The nanobody covered a largely helical face of its target, an EthD family reductase from unclassified Halobacteriales, and reached onto an adjoining strand. This surface was rich in glutamate and aspartate, with hydrophobic side chains exposed between them. Every structure and binding effect described here was inferred by computation, and none was observed in an experiment.

The target sequence was: MIKAVFHLDRKEGTDQSEFERYWQEDHAPIASEGVPGLLKYTISFPADVESAPFDGMAQLYFEDEAAAEEGLASEAMEEAVADVPNFADPDSVVDVVVEEHVQVDRT

The starting nanobody was: QVQLQESGGGLVQPGGSLTLSCAASGYTPGIIAMGWFRQAPGKENEGVAAISARGSYTTYADSVKGRFTISRDNAKDTVYLRMNSLKPEDTAIYYCASTVLNRETLTFRLYWGQGTQVTVSS

Predicted starting complex, target first:
Amino acid sequence: MIKAVFHLDRKEGTDQSEFERYWQEDHAPIASEGVPGLLKYTISFPADVESAPFDGMAQLYFEDEAAAEEGLASEAMEEAVADVPNFADPDSVVDVVVEEHVQVDRT
Amino acid sequence: QVQLQESGGGLVQPGGSLTLSCAASGYTPGIIAMGWFRQAPGKENEGVAAISARGSYTTYADSVKGRFTISRDNAKDTVYLRMNSLKPEDTAIYYCASTVLNRETLTFRLYWGQGTQVTVSS
């Protein structure tokens, strides 16, 4: 399982609750509805934003690296990236693609 | 390396118009989006407008909606920002930016131009 992992900060002057609302309601649907090969999309917010190194994190799950490349290069992903400045500081974005190795799953 | 060169800035009176251009050069397969940011004196960078690589999706900051229009000409690798009904608060250095997907690492990278000054005063 391949994941594209992003973390980023809210746009200056935006409170955390509006940042979280916009991401989930207005931003996330761009990718969740349109990115090909996307198996799972999670958004995580710090339990204590004031002490955290970022304001939010996204994880996009793909079957393998080829699926991730196709998904990340898609038009829907272009739309999602173009939307980032509406709610986040684009200079704060840190991203990496990782290979997931599950150690336990009791869900 | 992507290089971005802005042009078209200048001094204009309130209510006036300007069109900024940003020419992209340097080989880079994977430009995903291009856009404009601005920095007024003593303020943080503000996203102004962005456009997808194919031009099918555009976004605007609320402060410029209805006044500014972003477009692109992919035959010239150039994006444009048409700015109408300019106000003193639009005074800033305007930076072109591009977001590029590195297909080898599958990571995104932001590139900036050097900026062009827009000054709106009577």

Residues are numbered sequentially along each chain, without an antibody numbering scheme. At the start, the binder's CDR2 lay along the target helix running from Glu75 to Asp83, while CDR3 spanned target Ala68, Leu72 and the strand at Asp95 to Val97. Framework residues met target Pro85, Pro90 and Asp91. Each design added one or two mutations to the incumbent, the best binder so far, and was compared with it.

Carrying E104Q in CDR3, the first design was probably a much weaker binder than the incumbent. Binder Glu104 had only grazed target Glu65, and with glutamine there the complex could not be modelled reliably. Removing a negative charge beside an acidic surface might seem harmless, and the contacts did not explain the loss.

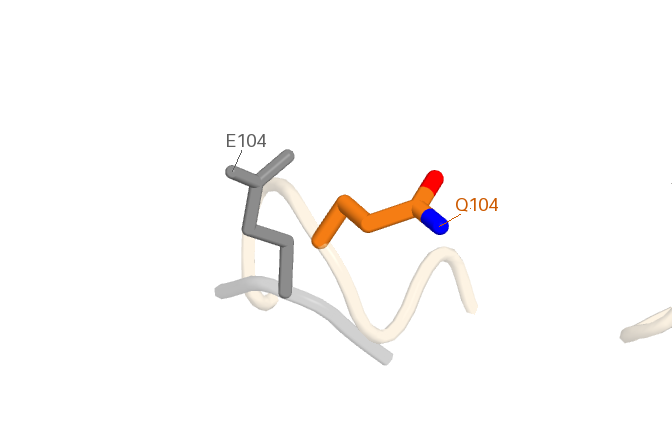
E104Q laid onto the earlier pose, with the old side chain gray and the new one orange; target residues, blue in these close-ups, are too distant to be drawn here. In every panel, a dashed line is a polar contact in that particular model; only those that persist from model to model count as bonds in the text.

With L106W, the binder likely ranked far below the incumbent. Leu106 in CDR3 had rested against target Ala68, Glu69 and Val97, where a helix meets the strand. The tryptophan design had no dependable pose, perhaps because a large, rigid indole could not fit a space suited to leucine.

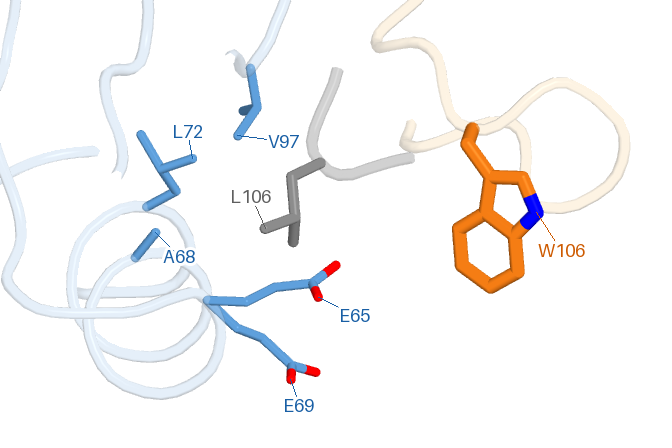
L106W laid onto the earlier pose, near target Ala68, Glu69, Leu72 and Val97.

Introducing Y57N into CDR2 sharply lowered the predicted affinity. Binder Tyr57 had done two jobs, lying against target Glu79 and Ala82 and hydrogen bonding to Asp83. No convincing complex emerged with asparagine, which can form hydrogen bonds but presumably lacked the reach and the broad ring needed here.

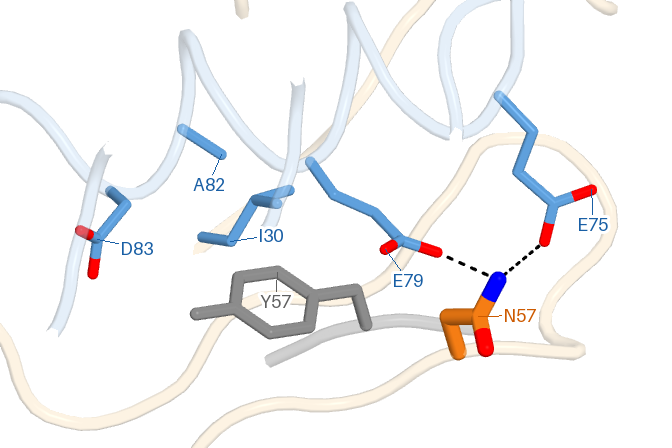
Y57N near target Glu75, Glu79, Ala82 and Asp83.

Carrying S56I, the next design was probably a far weaker binder than the incumbent. The hydroxyl of CDR2 Ser56 had hydrogen bonded to target Glu75. Isoleucine left the binding pose uncertain, plausibly because it put a branched hydrocarbon beside a carboxylate and offered it no hydrogen bond donor.

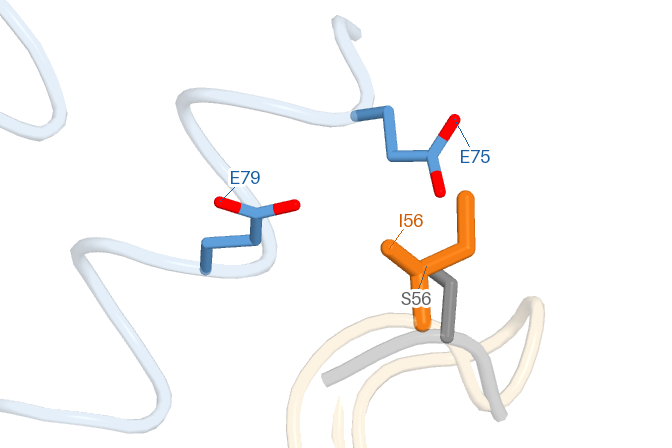
S56I laid onto the earlier pose, beside target Glu75 and Glu79.

With P29S and I32N together in CDR1, the binder likely ranked far above the incumbent, and this design took its place. Binder position 29 had no lasting contact with the target as either proline or serine. Ile32 had leaned on target Glu78 and Val81, whereas Asn32 only brushed Glu78. Elsewhere, binder Ser52 gained contact with target Glu79. These small changes did not account for so large a gain. The loop may have settled more favorably, but neither mutation was tested alone, so neither could take the credit.

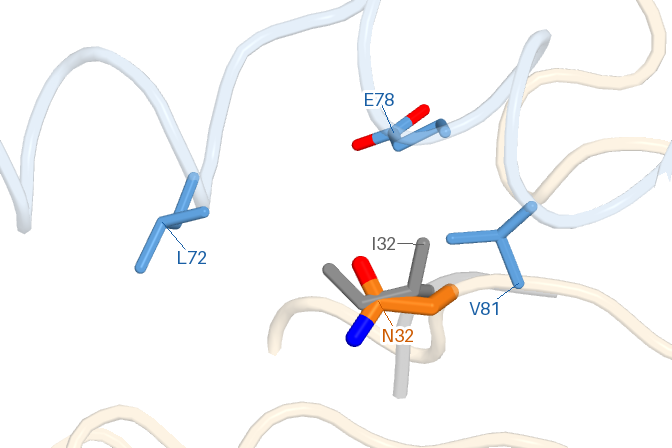
I32N near target Leu72, Glu78 and Val81.

Introducing G55A raised the predicted affinity, and the mutation was kept. Neither glycine nor alanine at this CDR2 position touched the target consistently, so the contacts offered no explanation. Alanine allows fewer backbone conformations than glycine and may have steadied the turn between binder Arg54 and Ser56.

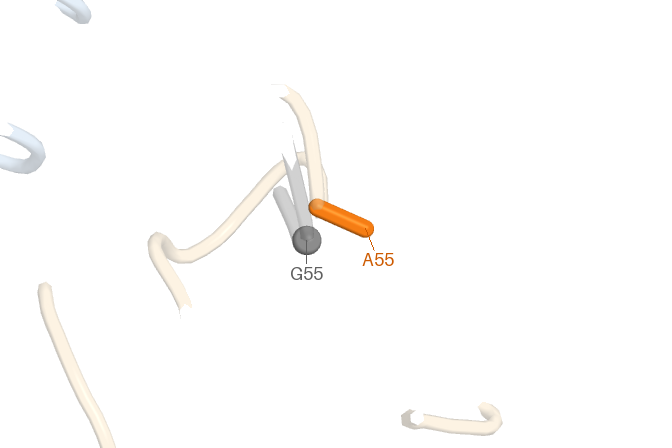
G55A, with no target residue close enough to be drawn.

Carrying F108I, the binder was probably much weaker than the incumbent. Phe108 in CDR3 had nestled among target Phe6, Leu72, Met77, Val81 and Asp95. Isoleucine kept the backbone hydrogen bond to Asp95, but its side chain reached only Met77 and Val81. The pose shifted, pulling binder Phe37 off target Pro90 and giving binder Glu44 a salt bridge with target Lys11. Hydrophobicity alone was apparently not enough, and the pocket seemed to need the length and breadth of the ring.

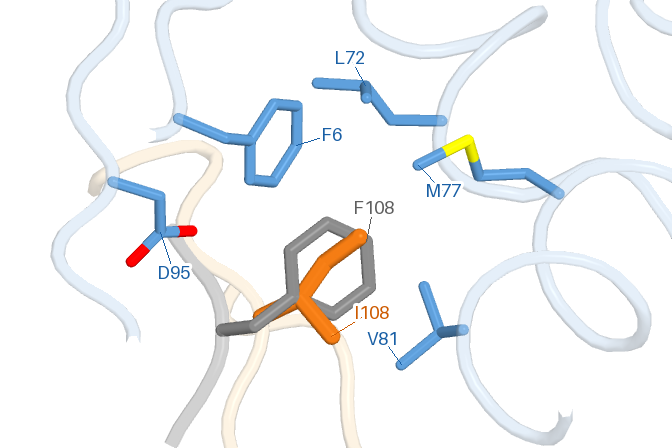
F108I among target Phe6, Leu72, Met77, Val81 and Asp95.

With L106V, the design likely ranked far below the incumbent, in which binder Leu106 touched target Glu69 and Val97. Valine, like tryptophan before it, gave no trustworthy pose. Since both a larger and a smaller hydrophobic residue had fared badly, this site appeared to select for the particular size and shape of leucine.

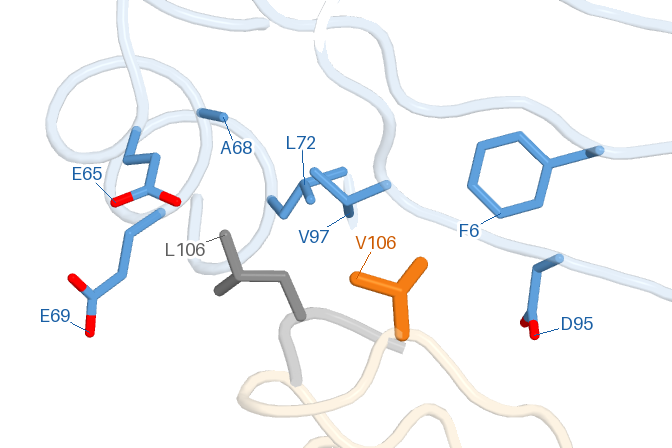
L106V near target Ala68, Glu69, Leu72 and Val97.

Introducing I51V into CDR2 improved the predicted affinity, making this design the incumbent. Both residues at position 51 made only glancing contact with target Ala82, and the differences appeared elsewhere. Binder Asn32 now met target Val81, while binder Arg54 gained a hydrogen bond to the backbone of target Ala73 and another, through its own backbone, to Glu78. Removing one carbon may have let the neighboring loops seat more closely.

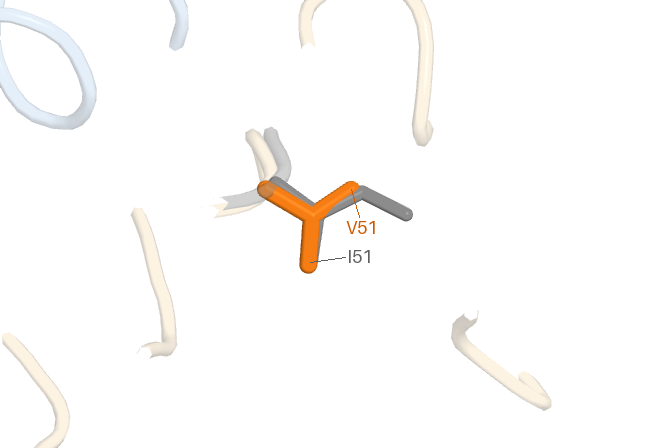
I51V, with no target residue near enough to be shown.

Carrying S56D, the binder was probably far weaker than the incumbent. By this stage binder Ser56 hydrogen bonded to both target Glu75 and Glu79, and aspartate replaced those bonds with a negative charge between two others. Binder Asn32 also lost its contacts with target Glu78 and Val81, and a new salt bridge from binder Arg54 to target Glu75 did not make up the difference. Taken with S56I, this suggested a need for a small, uncharged hydrogen bond donor.

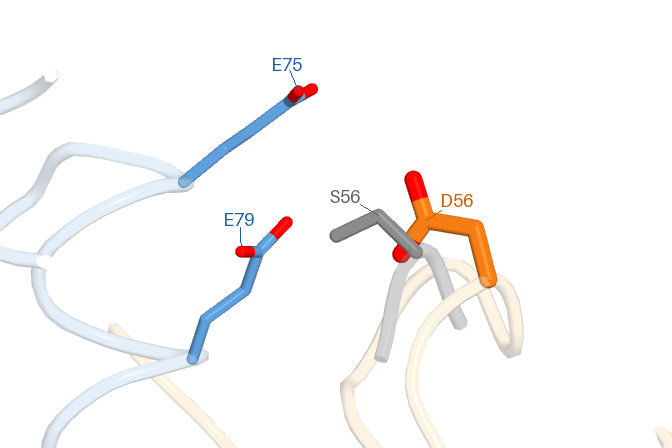
S56D beside target Glu75 and Glu79.

With T59I in CDR2 and R103Y in CDR3, the design likely ranked far below the incumbent. Binder Thr59 had hydrogen bonded to target Asn86, and binder Arg103 had formed a salt bridge with target Glu69. The double mutant could not be placed on the target with confidence. Isoleucine lacks the hydroxyl and tyrosine lacks the charge, so either mutation, or both, could have been responsible.

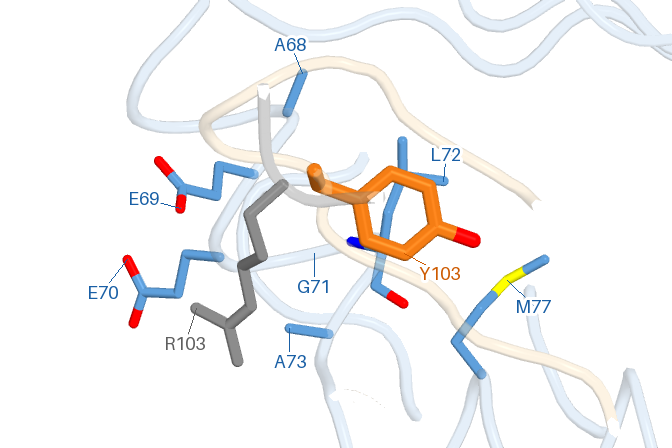
R103Y laid onto the earlier pose, near target Ala68, Glu69, Leu72 and Ala73.

Introducing A33F into CDR1 and T107R into CDR3 greatly lowered the predicted affinity. Phe33 touched target Val81 and Ala82, just as alanine had. Arg107 traded threonine's packing against target Asp95 for a hydrogen bond to that residue's backbone, without forming a salt bridge. Despite some new contacts, binder Asn32, Ala50 and Ser52 lost their respective holds on target Val81, Ala82 and Glu79. The ring may have propped the binder away from the helix, though the effects of the two mutations could not be separated.

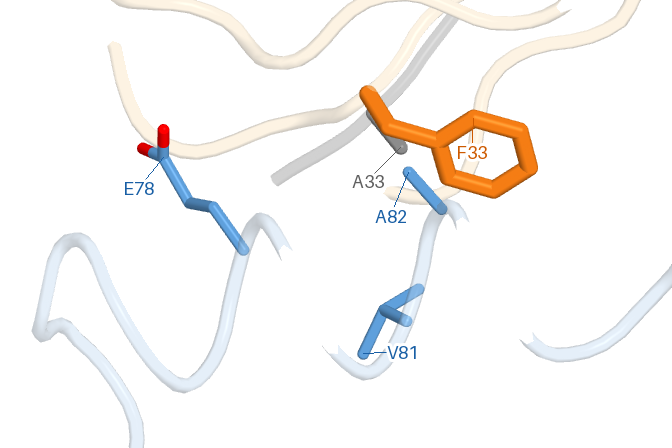
A33F against target Glu78, Val81 and Ala82.

Carrying S52H in CDR2, the binder was probably much weaker than the incumbent. Histidine lay against target Glu78 and Glu79 as serine had, and binder Ala53 gained a backbone hydrogen bond to Glu78. However, binder Asn32 and Ala33 came away from target Val81, and binder Ala50 from target Ala82. The larger side chain seemed to act as a wedge, keeping its own contacts at its neighbors' expense.

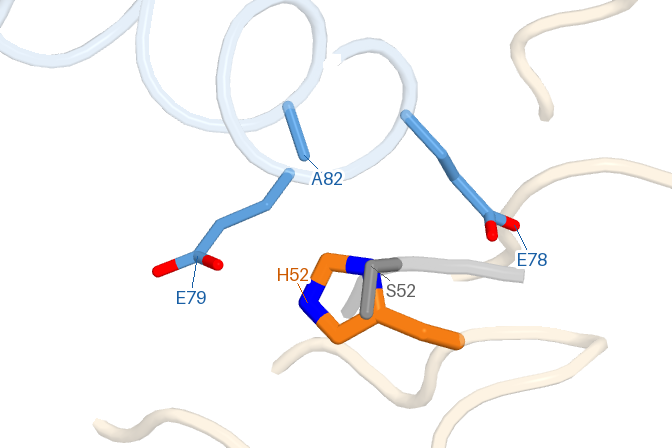
S52H near target Glu78, Glu79 and Ala82.

With A50N, the design likely ranked below the incumbent. Ala50 in CDR2 had sat against target Ala82, which asparagine scarcely reached in a shifted pose. Binder Asn32 and Ala33 lost contact with target Val81, and Ala33 with Ala82, while binder Glu44 formed a salt bridge with target Lys11. A larger, polar amide presumably disturbed the close fit between two methyl groups.

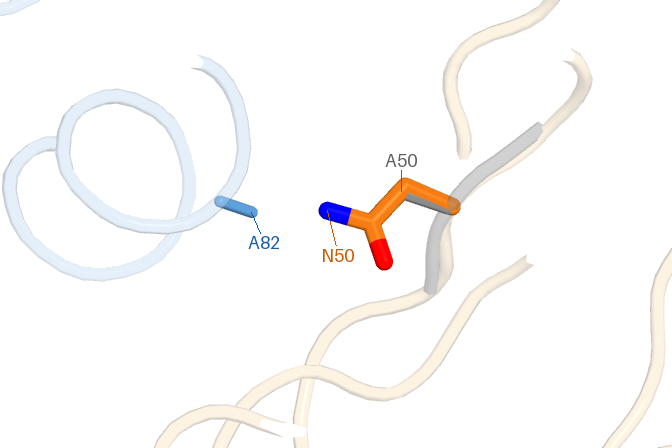
A50N beside target Ala82, with the old binder laid onto the new pose.

Introducing R54K into CDR2 cut the predicted affinity steeply, even though it preserved the charge. Binder Arg54 had formed a salt bridge and a backbone hydrogen bond with target Glu78, bonded to the backbone of Ala73 and rested on Glu75. Lysine merely skimmed Glu75. Binder Ala33 and Ala53 gained backbone hydrogen bonds to target Glu78, but the CDR1 packing on target Val81 and Ala82 was lost. Arginine's flat guanidinium group can engage several acceptors at once, which probably mattered more than charge alone.

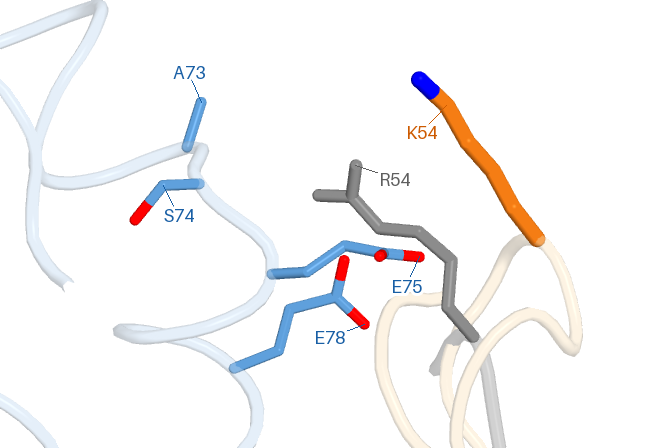
R54K near target Ala73, Ser74, Glu75 and Glu78.

Carrying N32M, the binder was probably stronger than the incumbent, and the mutation was retained. In the incumbent, CDR1 Asn32 had hydrogen bonded to the backbone of target Leu72 and touched Glu78 and Val81. Methionine gave up the bond but kept both contacts and extended to target Ala73 and Met77, while binder Thr107 lost contact with target Asp95. A long, flexible chain seemed to fill this partly hydrophobic hollow well. The original isoleucine, shorter and branched, had reached only Glu78 and Val81.

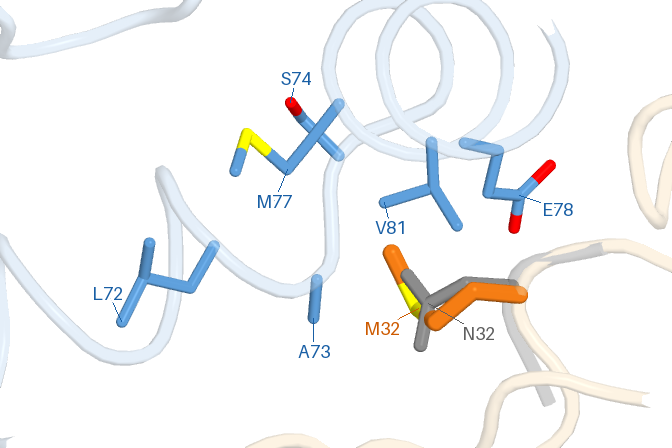
N32M among target Leu72, Ala73, Met77, Glu78 and Val81.

That design was the best overall. It combined P29S, I51V, G55A and a net change of I32M, had a confidently modelled interface, and was predicted to bind far better than the starting nanobody.

Its sequence was: QVQLQESGGGLVQPGGSLTLSCAASGYTSGIMAMGWFRQAPGKENEGVAAVSARASYTTYADSVKGRFTISRDNAKDTVYLRMNSLKPEDTAIYYCASTVLNRETLTFRLYWGQGTQVTVSS

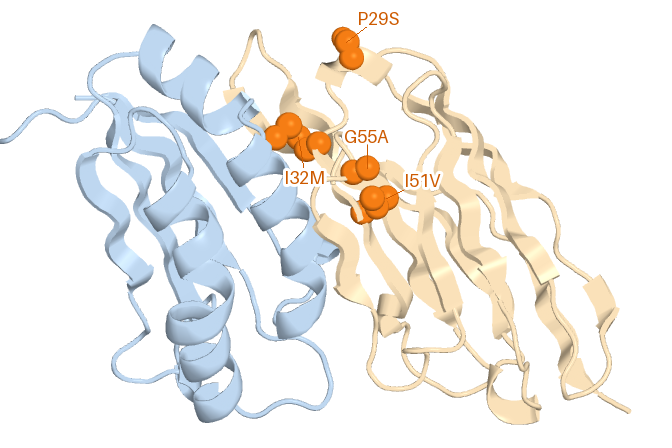
The whole final complex, with the target pale blue, the binder pale orange and the side chains that differ from the start as orange spheres.

The predictions favored a binder that filled the target's hydrophobic patches with closely matched shapes. That meant an aromatic ring at binder position 108 for the pocket of target Phe6, Leu72, Met77 and Val81, leucine at 106 against target Val97, and methionine at 32 reaching target Ala73 and Met77. Along the acidic helix they favored arginine at 54 for target Glu78, serine at 56 beside target Glu75 and Glu79, and tyrosine at 57 for target Asp83. Binder Thr59 and Arg103 also seemed worth keeping, although they were only changed together, as did Glu104, for reasons the contacts left open.

Where the binder lay tight against target Glu78 to Ala82, the predictions favored small residues at 50 and 52, and possibly at 33. They also favored valine at 51 and alanine at 55, which may have shaped CDR2 from behind the contact surface. They argued against adding bulk along this helix, placing a negative charge or a hydrophobic branch beside its glutamates, and assuming that a similar residue could stand in for Arg54, Leu106 or Phe108.